A glutamate, lodged in a helix among largely nonpolar neighbours, is the most distinctive residue of the site examined here. The target was dihydrofolate reductase from a sordariomycete fungus, and the design was a helical minibinder of 78 residues. All structures were predicted, and every outcome was computed from their interfaces rather than measured.

Target sequence: MGPSPLELTLVVAATARDMGIGAAGGLPWTGLRKEMAYFARVTKRGEGNAVIMGRRTWDSIPVKFRPLRGRLNVVISRSFAAGVAKEPEGGPEMGPVEASSLEAALDYLRGQPGSSRVFVIGGAQIYAAALNLAEARRVLLTRVTTDFDCDTHFPVVLGGTEGRETGWQRRSREEHSRWIGEEVPEGPQTESGTEYEFQMWERVD

Starting design: MKKLKEYAELIVKMYDLEKSGSSDEEAEEFYEKNKDLIDDFYKLNPKEIEYLVELVEELAKDDNEEILDFLAYMFINQ

In silico complex, binder last:
Amino acid sequence: MGPSPLELTLVVAATARDMGIGAAGGLPWTGLRKEMAYFARVTKRGEGNAVIMGRRTWDSIPVKFRPLRGRLNVVISRSFAAGVAKEPEGGPEMGPVEASSLEAALDYLRGQPGSSRVFVIGGAQIYAAALNLAEARRVLLTRVTTDFDCDTHFPVVLGGTEGRETGWQRRSREEHSRWIGEEVPEGPQTESGTEYEFQMWERVD
Amino acid sequence: MKKLKEYAELIVKMYDLEKSGSSDEEAEEFYEKNKDLIDDFYKLNPKEIEYLVELVEELAKDDNEEILDFLAYMFINQ
């Protein structure tokens, strides 16, 4: 049995206004507890899922919380040795798998057994690199409709009629729920004065 | 530090509201009451986070791994 074709699913929260994902080195909003729980459940559901992140995102996670439990953590940095991605001693669950590039990370993941899902969780440079690959098939978007001033943005516009023009199509709530394995809350959510909606977008090519 | 104990209690309650399926009204009242503390969460330094984890572990008992995973997400996407 060979490995399944690898697909990347990007997980991101971004403003509806301009796809903003960050401000001053952090998130523009606070207190989105349903969104935090959604991230945890979706990325962990099943067995052997992987999360891919850049070095800055990895470094932002306090040491006690990393590697993120129940998931294979792959960290990308140009500072890591070129070539084959490096597993930590004791196996991949003991720490990050280090890769010098997204492609090296994908080569490593293609060699892993099972039907695991692969999520890209940021930051902006890693999102951009992933979106240039045919393997990037899906975005799980938390679309924040409250306005926030952002200095960091997701590189593709998802939303309204403009989504079709960028090669992405919004899936129905039923399709979204089926893919993640749980019922997606219907319609806009409001937490802490911030309004948002859970969406799933898939590449149309 | 008394403020960190408040943060730990807040985290446990936020997790409990999500897990138990509390009414939207109950959740909104809780969040509005605690908005300032929630907004300050993201400013904690590494030593404060370490102590916070200890307090959360004490309060959470059986659910500490799930609550700590929930807490870890708050620091992603920097």
């Amino acid at each position: 049995m060979g490995p399944s074709p690898l697909e990347l699913t990007l997980v991101v929260a971004a403003t509806a206004r301009d796809m903003g994902i960050g401000a001053a080195g952090g998130l523009p909003w606070t207190g989105l507890r349903k969104e935090m729980a959604y991230f945890a459940r979706v990325t962990k559901r099943g067995e052997g899922n992987a999360v891919i992140m850049g070095r800055r995102t990895w470094d932002s996670i306090p040491v006690k919380f990393r590697p993120l439990r129940g998931r294979l953590n792959v960290v990308i940095s140009r500072s890591f040795a070129a070539g084959v991605a490096k597993e930590p001693e004791g196996g991949p669950e003991m720490g990050p798998v280090e890769a010098s590039s997204l492609e090296a990370a994908l080569d490593y993941l293609r060699g892993q057994p099972g039907s695991s899902r692969v999520f890209v969780i940021g930051g902006a440079q890693i999102y951009a690199a992933a979106l240039n690959l045919a393997e990037a098939r899906r975005v799980l978007l938390t679309r924040v409709t409250t306005d926030f001033d952002c200095d960091t943005h997701f590189p593709v516009v998802l939303g309204g009629t403009e989504g079709r023009e960028t090669g992405w199509q919004r899936r129905s709530r039923e399709e979204h729920s089926r893919w993640i394995g749980e019922e997606v809350p219907e319609g806009p959510q409001t937490e802490s004065g911030t309004e948002y909606e859970f969406q799933m977008w898939e590449r149309v090519d | 530090m008394k403020k960190l104990k408040e943060y730990a209690e807040l985290i446990v309650k936020m997790y409990d509201l999500e897990k138990s399926g509390s009414s939207d009204e109950e959740a909104e009242e809780f969040y509005e009451k605690n908005k300032d503390l929630i907004d300050d969460f993201y400013k904690l330094n590494p030593k404060e986070i370490e102590y916070l984890v200890e307090l959360v572990e004490e309060l959470a008992k059986d659910d500490n791994e799930e609550i700590l995973d929930f807490l870890a997400y708050m620091f992603i996407n920097q």

Each variant was built on the best design so far and compared with it. Mutations always refer to the binder.

## Y73Q + F75D + I49A

The first variant replaced two aromatic residues in helix 4 with polar ones and shortened I49 in helix 3. The starting design had no reliable pose, so none had known contacts. Against the target, this variant was predicted to perform worse than the start. It also lacked a pose, leaving the decline unexplained.

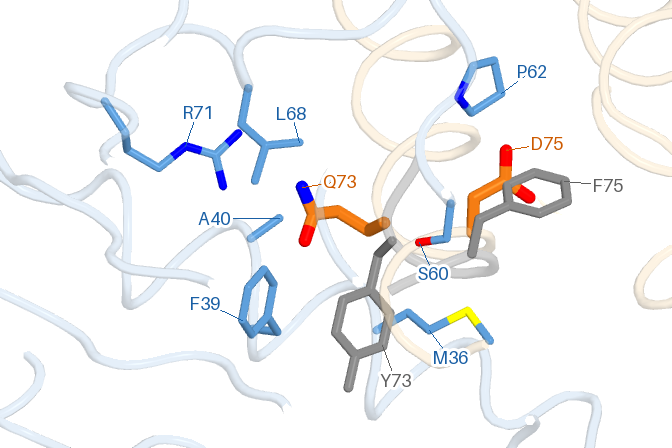
Y73Q + F75D, with old side chains in gray, new ones in orange and target residues, including M36, F39 and P62, in blue. These views use one predicted model apiece and draw its polar contacts as dashes; the text follows the consensus of the predictions, so the two can differ.

## L71V

L71V shortened a helix 4 leucine with no established partner. For binding, it was predicted to be neutral. The placement of the binder remained uncertain.

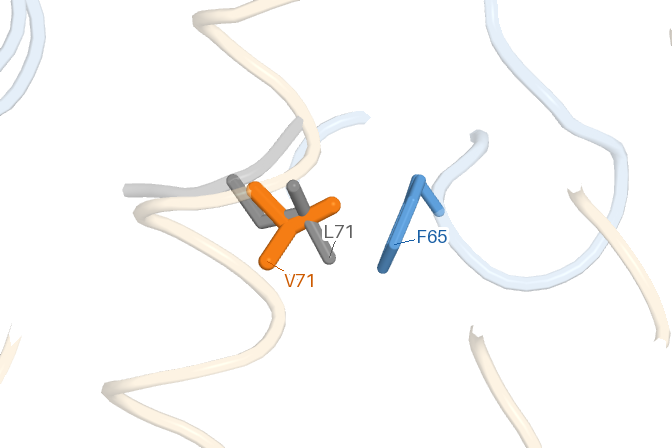
L71V with target F65.

## F70Y

F70Y added a hydroxyl to the neighbouring ring, whose contacts were likewise unknown. Afterwards, the binder was expected to match the start in affinity. No dependable interface emerged.

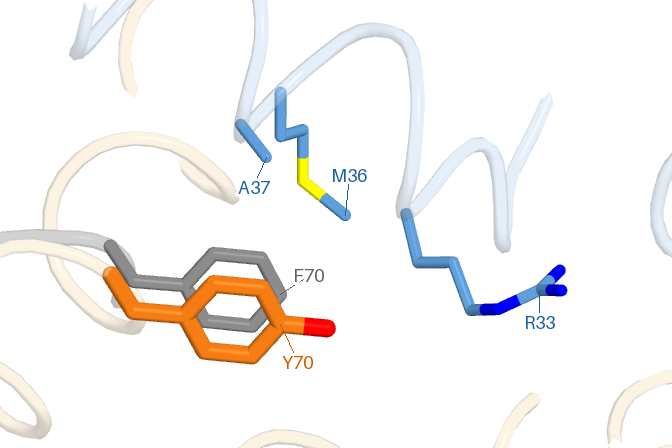
F70Y with target R33, M36 and A37.

## S23P

S23P put proline in place of a loop serine with no assignable contacts. The variant was predicted to perform on par with the start. Restricting the backbone here did not settle the pose.

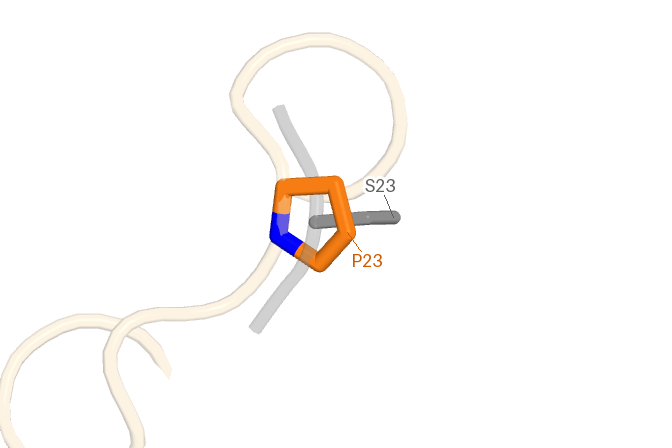
S23P, with no target residue near enough to draw.

## E54D

E54D shortened an acidic side chain in helix 3, again without a known partner. Its computed effect on binding was neutral. The model still could not place the binder with confidence.

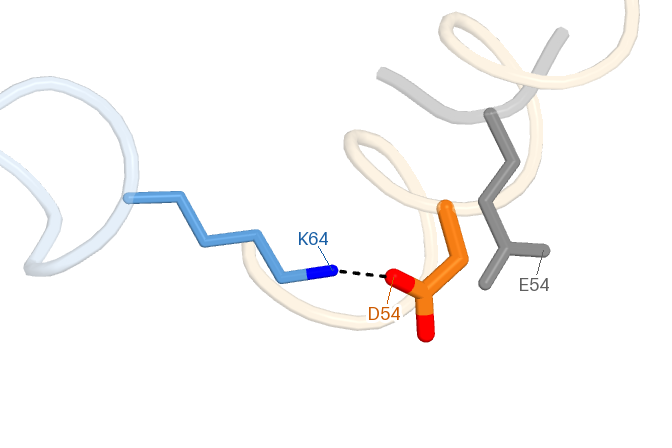
E54D with target K64.

## E28D + I49L + Y73R

This variant altered helices 2, 3 and 4 of the still unplaced starting design. After these mutations, the binder showed a large predicted gain in affinity, and all three were carried forward.

A defined pose appeared. Binder R73 formed a salt bridge with the target's distinctive glutamate, E35, and lay against target M36 and F39, whereas D28 and L49 only grazed target T190 and P62. Arginine plausibly suited this spot by pairing a long aliphatic stem with a charged tip, although this variant alone could not apportion the credit.

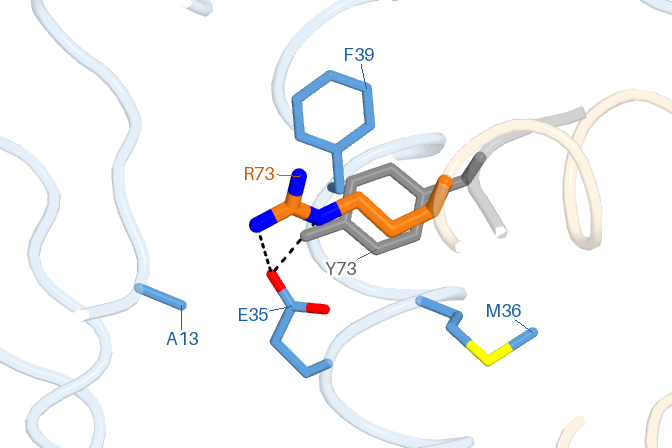
Y73R with target A13, E35, M36 and F39.

## S20P

S20, in the loop after helix 1, had no persistent contact with the target. With proline there, the variant was predicted to perform better than the best design so far, and the mutation was retained.

P20 rested against target R41. Binder E18 traded its salt bridge with R41 for a backbone hydrogen bond to it, and the backbone of binder N77 bonded to target S60. A stiffer loop may have helped seat the binder.

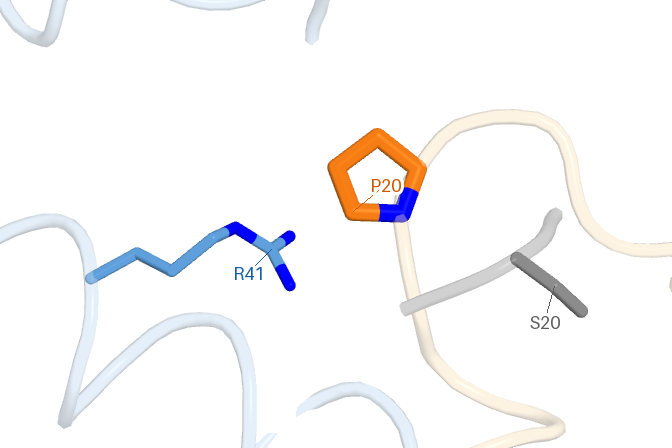
S20P with target R41, the old binder laid onto the new pose.

## L68N

Binder L68, in helix 4, packed against target F65. Replacing it with asparagine was predicted to be detrimental to binding.

N68 still met F65, but a polar amide is probably a poorer partner for an aromatic ring. Farther away, the binder's terminal Q78 lost its hydrogen bond to the backbone of target I121.

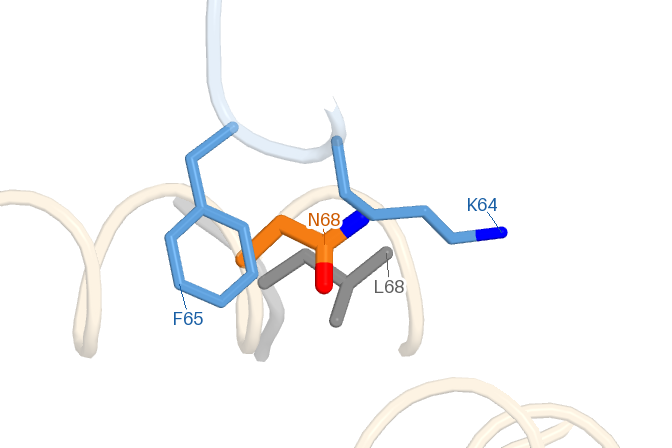
Binder L68N with target K64 and F65.

## A27E + K35R + Y42W

In helix 2, A27 brushed target R33, K35 had no lasting partner, and Y42 lay against target T30 and G31, hydrogen bonding to the backbone of the latter. After the three mutations, the binder was expected to lose affinity relative to the best design so far.

E27 formed a salt bridge with target K34, while binder R35 remained unengaged. W42 reached target M36 but lacked the tyrosine's hydrogen bond, and binder E18 approached the like charge of target E191. Either may have contributed, but no mutation was tested separately.

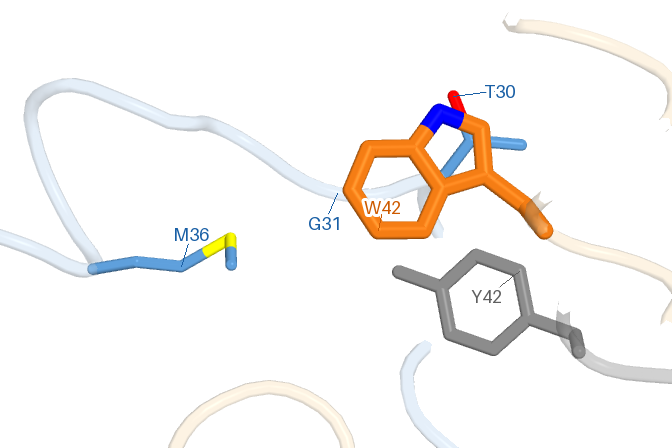
Y42W with target T30, G31 and M36.

## R73Q

Binder R73 paired with target E35 and packed against M36 and F39. The glutamine variant was predicted to perform far worse than the best design so far.

The pose was no longer reliable. Glutamine is shorter and uncharged, which suggested that arginine's reach, its charge or both anchored the binder.

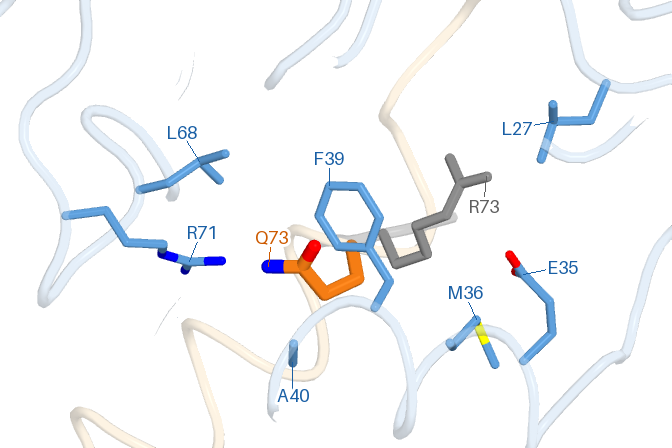
R73Q with target residues including E35, M36 and F39.

## R73W

The same arginine, bridging to target E35, was next exchanged for tryptophan. For binding, R73W was predicted to be strongly detrimental.

The indole packed broadly against target M36, F39, A40, T43, L68 and I121, but the salt bridge was gone, as was one between binder D69 and target K44. Nonpolar bulk apparently could not substitute for pairing with the glutamate.

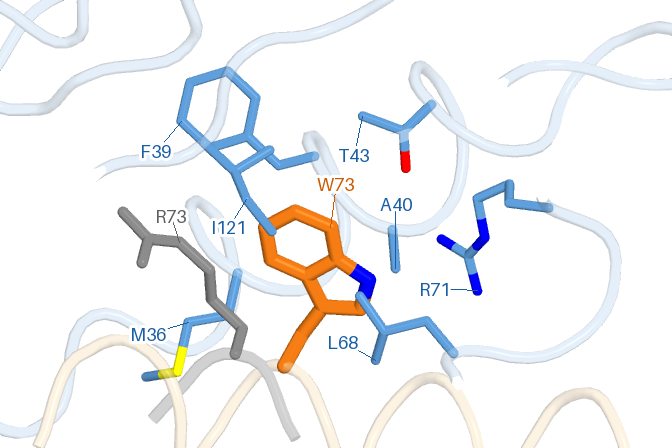
R73W with target residues including M36, F39, T43 and I121.

## E65T + D69E + Q78E

In helix 4, E65 touched target R69, and D69 formed salt bridges with target K44 and R71. The terminal Q78 packed against target I21 and Y127 and hydrogen bonded with I121, A124 and Y127. After all three were mutated, the binder showed a large predicted loss in affinity.

No trustworthy pose remained. Turning Q78 into an acid removed a side-chain hydrogen bond donor, but its share of the loss could not be separated.

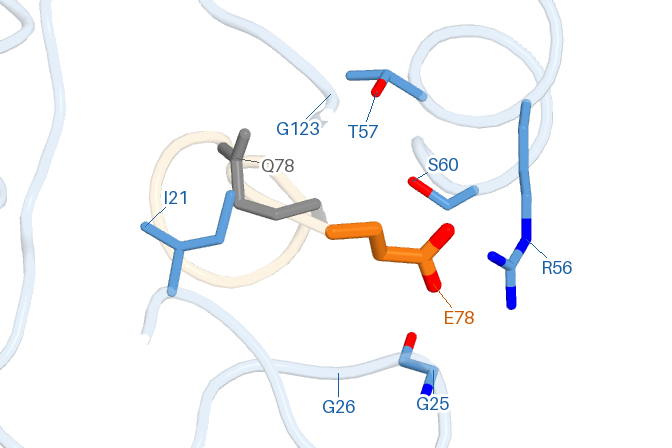
Q78E with target residues including I21, R56, T57 and G123.

## F70L + A72L + M74Q

Along helix 4, F70 lay against target M36 and A37, A72 met target F65, and M74 lightly touched target L27. This variant was predicted to perform far worse than the best design so far.

Both leucines kept the old partners, L72 adding target L68, and Q74 hydrogen bonded to the backbone of target W29 and G31. However, binder I76 left target L68, and binder E18 lost its bond to target R41. The reshaped helix may have fitted less well, although the contacts singled out no culprit.

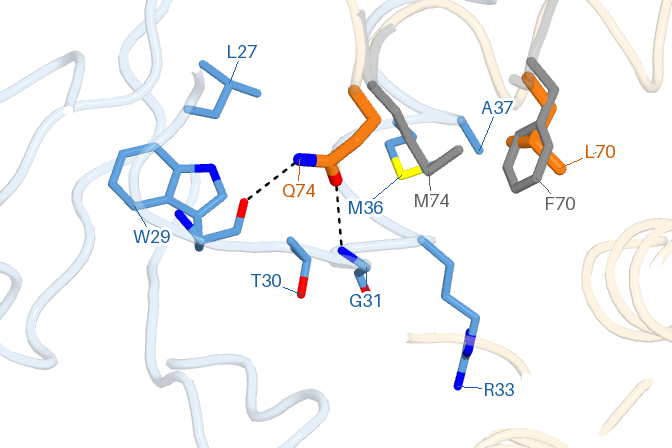
M74Q + F70L with target residues including W29, G31, M36 and A37.

## D69E

Here the binder aspartate that bridged target K44 and R71 was lengthened on its own. D69E was computed to be strongly detrimental to binding.

E69 kept the R71 bridge but left K44 for target R69, and binder M14 and E18 lost contacts with target R33 and R41, respectively. Since charge was unchanged, the extra length probably displaced the binder. This mutation could also have accounted for much of the loss with E65T + D69E + Q78E.

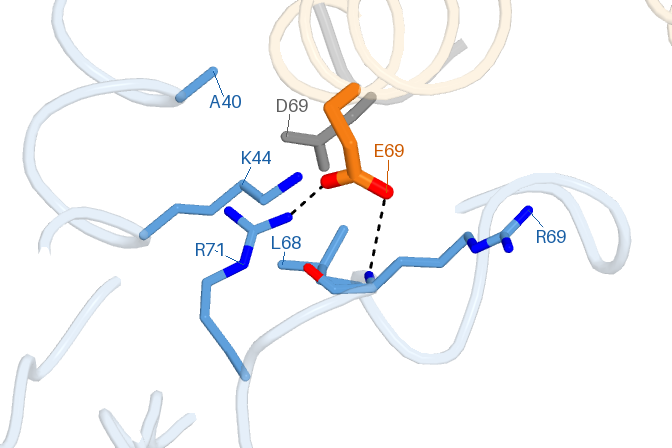
Binder D69E with target residues including K44, R69 and R71.

## E18D

E18, in helix 1, formed a salt bridge with target R33 and a backbone hydrogen bond with target R41. After E18D, the binder was expected to lose affinity.

D18 retained the salt bridge but not the hydrogen bond. The shorter side chain perhaps could not reach R33 while leaving the backbone in place.

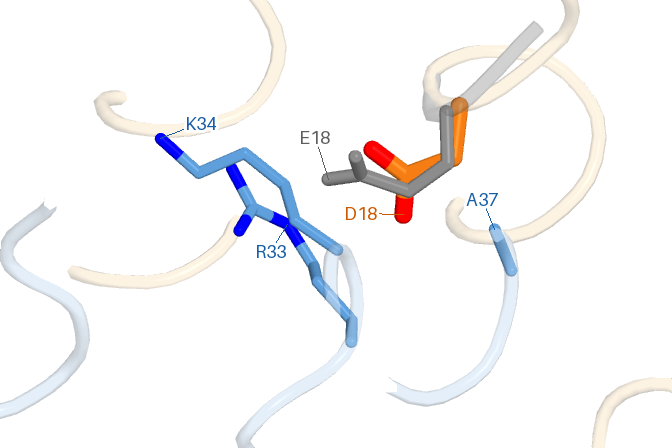
E18D with target R33, K34 and A37.

## R73E

R73E reversed the charge of the binder residue paired with target E35. The variant was predicted to perform far worse than the best design so far.

It had no credible pose. Repulsion from E35 was a likely cause, though the glutamine and tryptophan results implied that losing arginine was costly in itself.

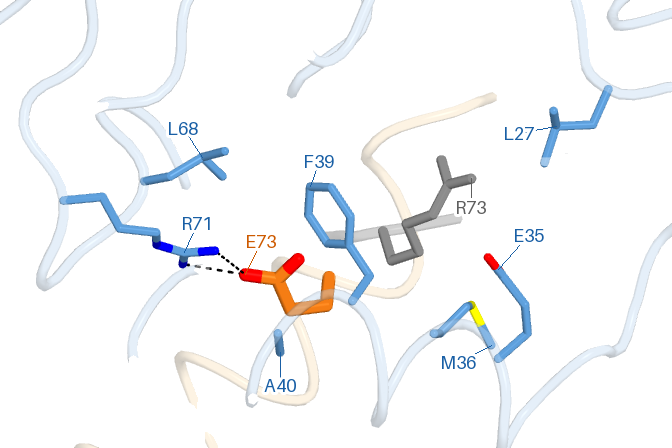
R73E with target residues including E35, M36 and F39.

## D69T

D69T replaced the binder aspartate bridging target K44 and R71 with a small, neutral residue. For binding, it was predicted to be beneficial, and it was kept.

T69 packed against target F39, A40 and L68 and hydrogen bonded to R71, while binder E57 gained a salt bridge with target R69. Position 69 therefore seemed to reward a compact, partly nonpolar side chain more than charge. Because threonine also gave up the K44 bridge, that loss alone was unlikely to explain the result with glutamate.

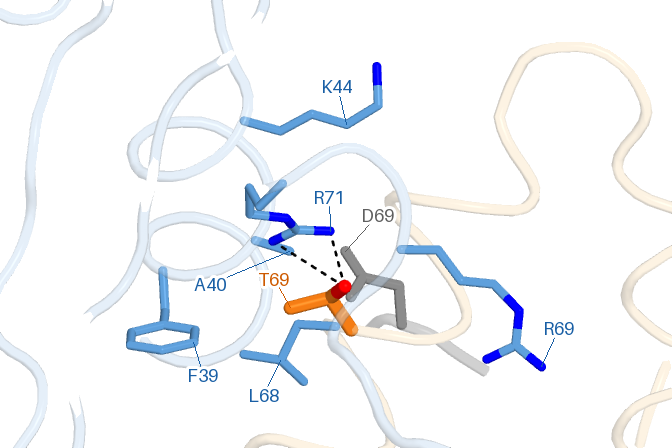
D69T with target residues including F39, A40, L68 and R71.

## The resulting design

The best design overall carried S20P + E28D + I49L + D69T + Y73R. It had a confidently modelled interface and was predicted to bind far better than the start.

Final design: MKKLKEYAELIVKMYDLEKPGSSDEEADEFYEKNKDLIDDFYKLNPKELEYLVELVEELAKDDNEEILTFLARMFINQ

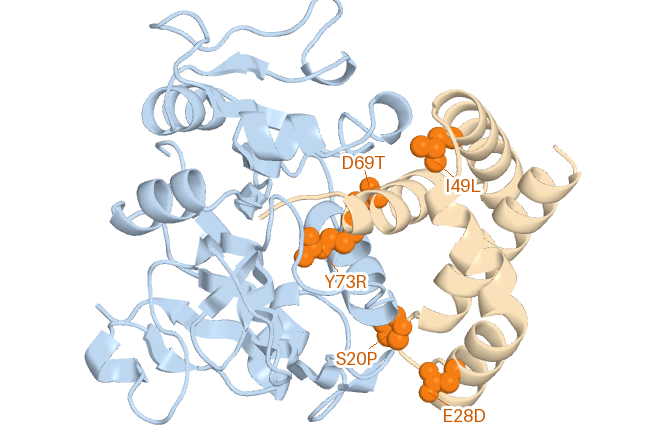
The final complex, with the target in pale blue, the binder in pale orange and side chains differing from the start as orange spheres.

The predictions favored an interface centred on helix 4, above all an arginine at binder position 73 reaching past target M36 and F39 to E35. They also preferred threonine at 69, leucine at 68 against target F65, proline at 20 against target R41, and glutamate at 18 beside target R33 and K34. In the final model, binder D24 and D28 paired with that same basic patch, F70 covered target M36 and A37, and Q78 hydrogen bonded to the target backbone, although the value of these contacts was not isolated.

The changes to avoid, according to the predictions, were neutral, aromatic or acidic replacements for R73, a longer acid at 69, a shorter one at 18, and a polar amide at 68.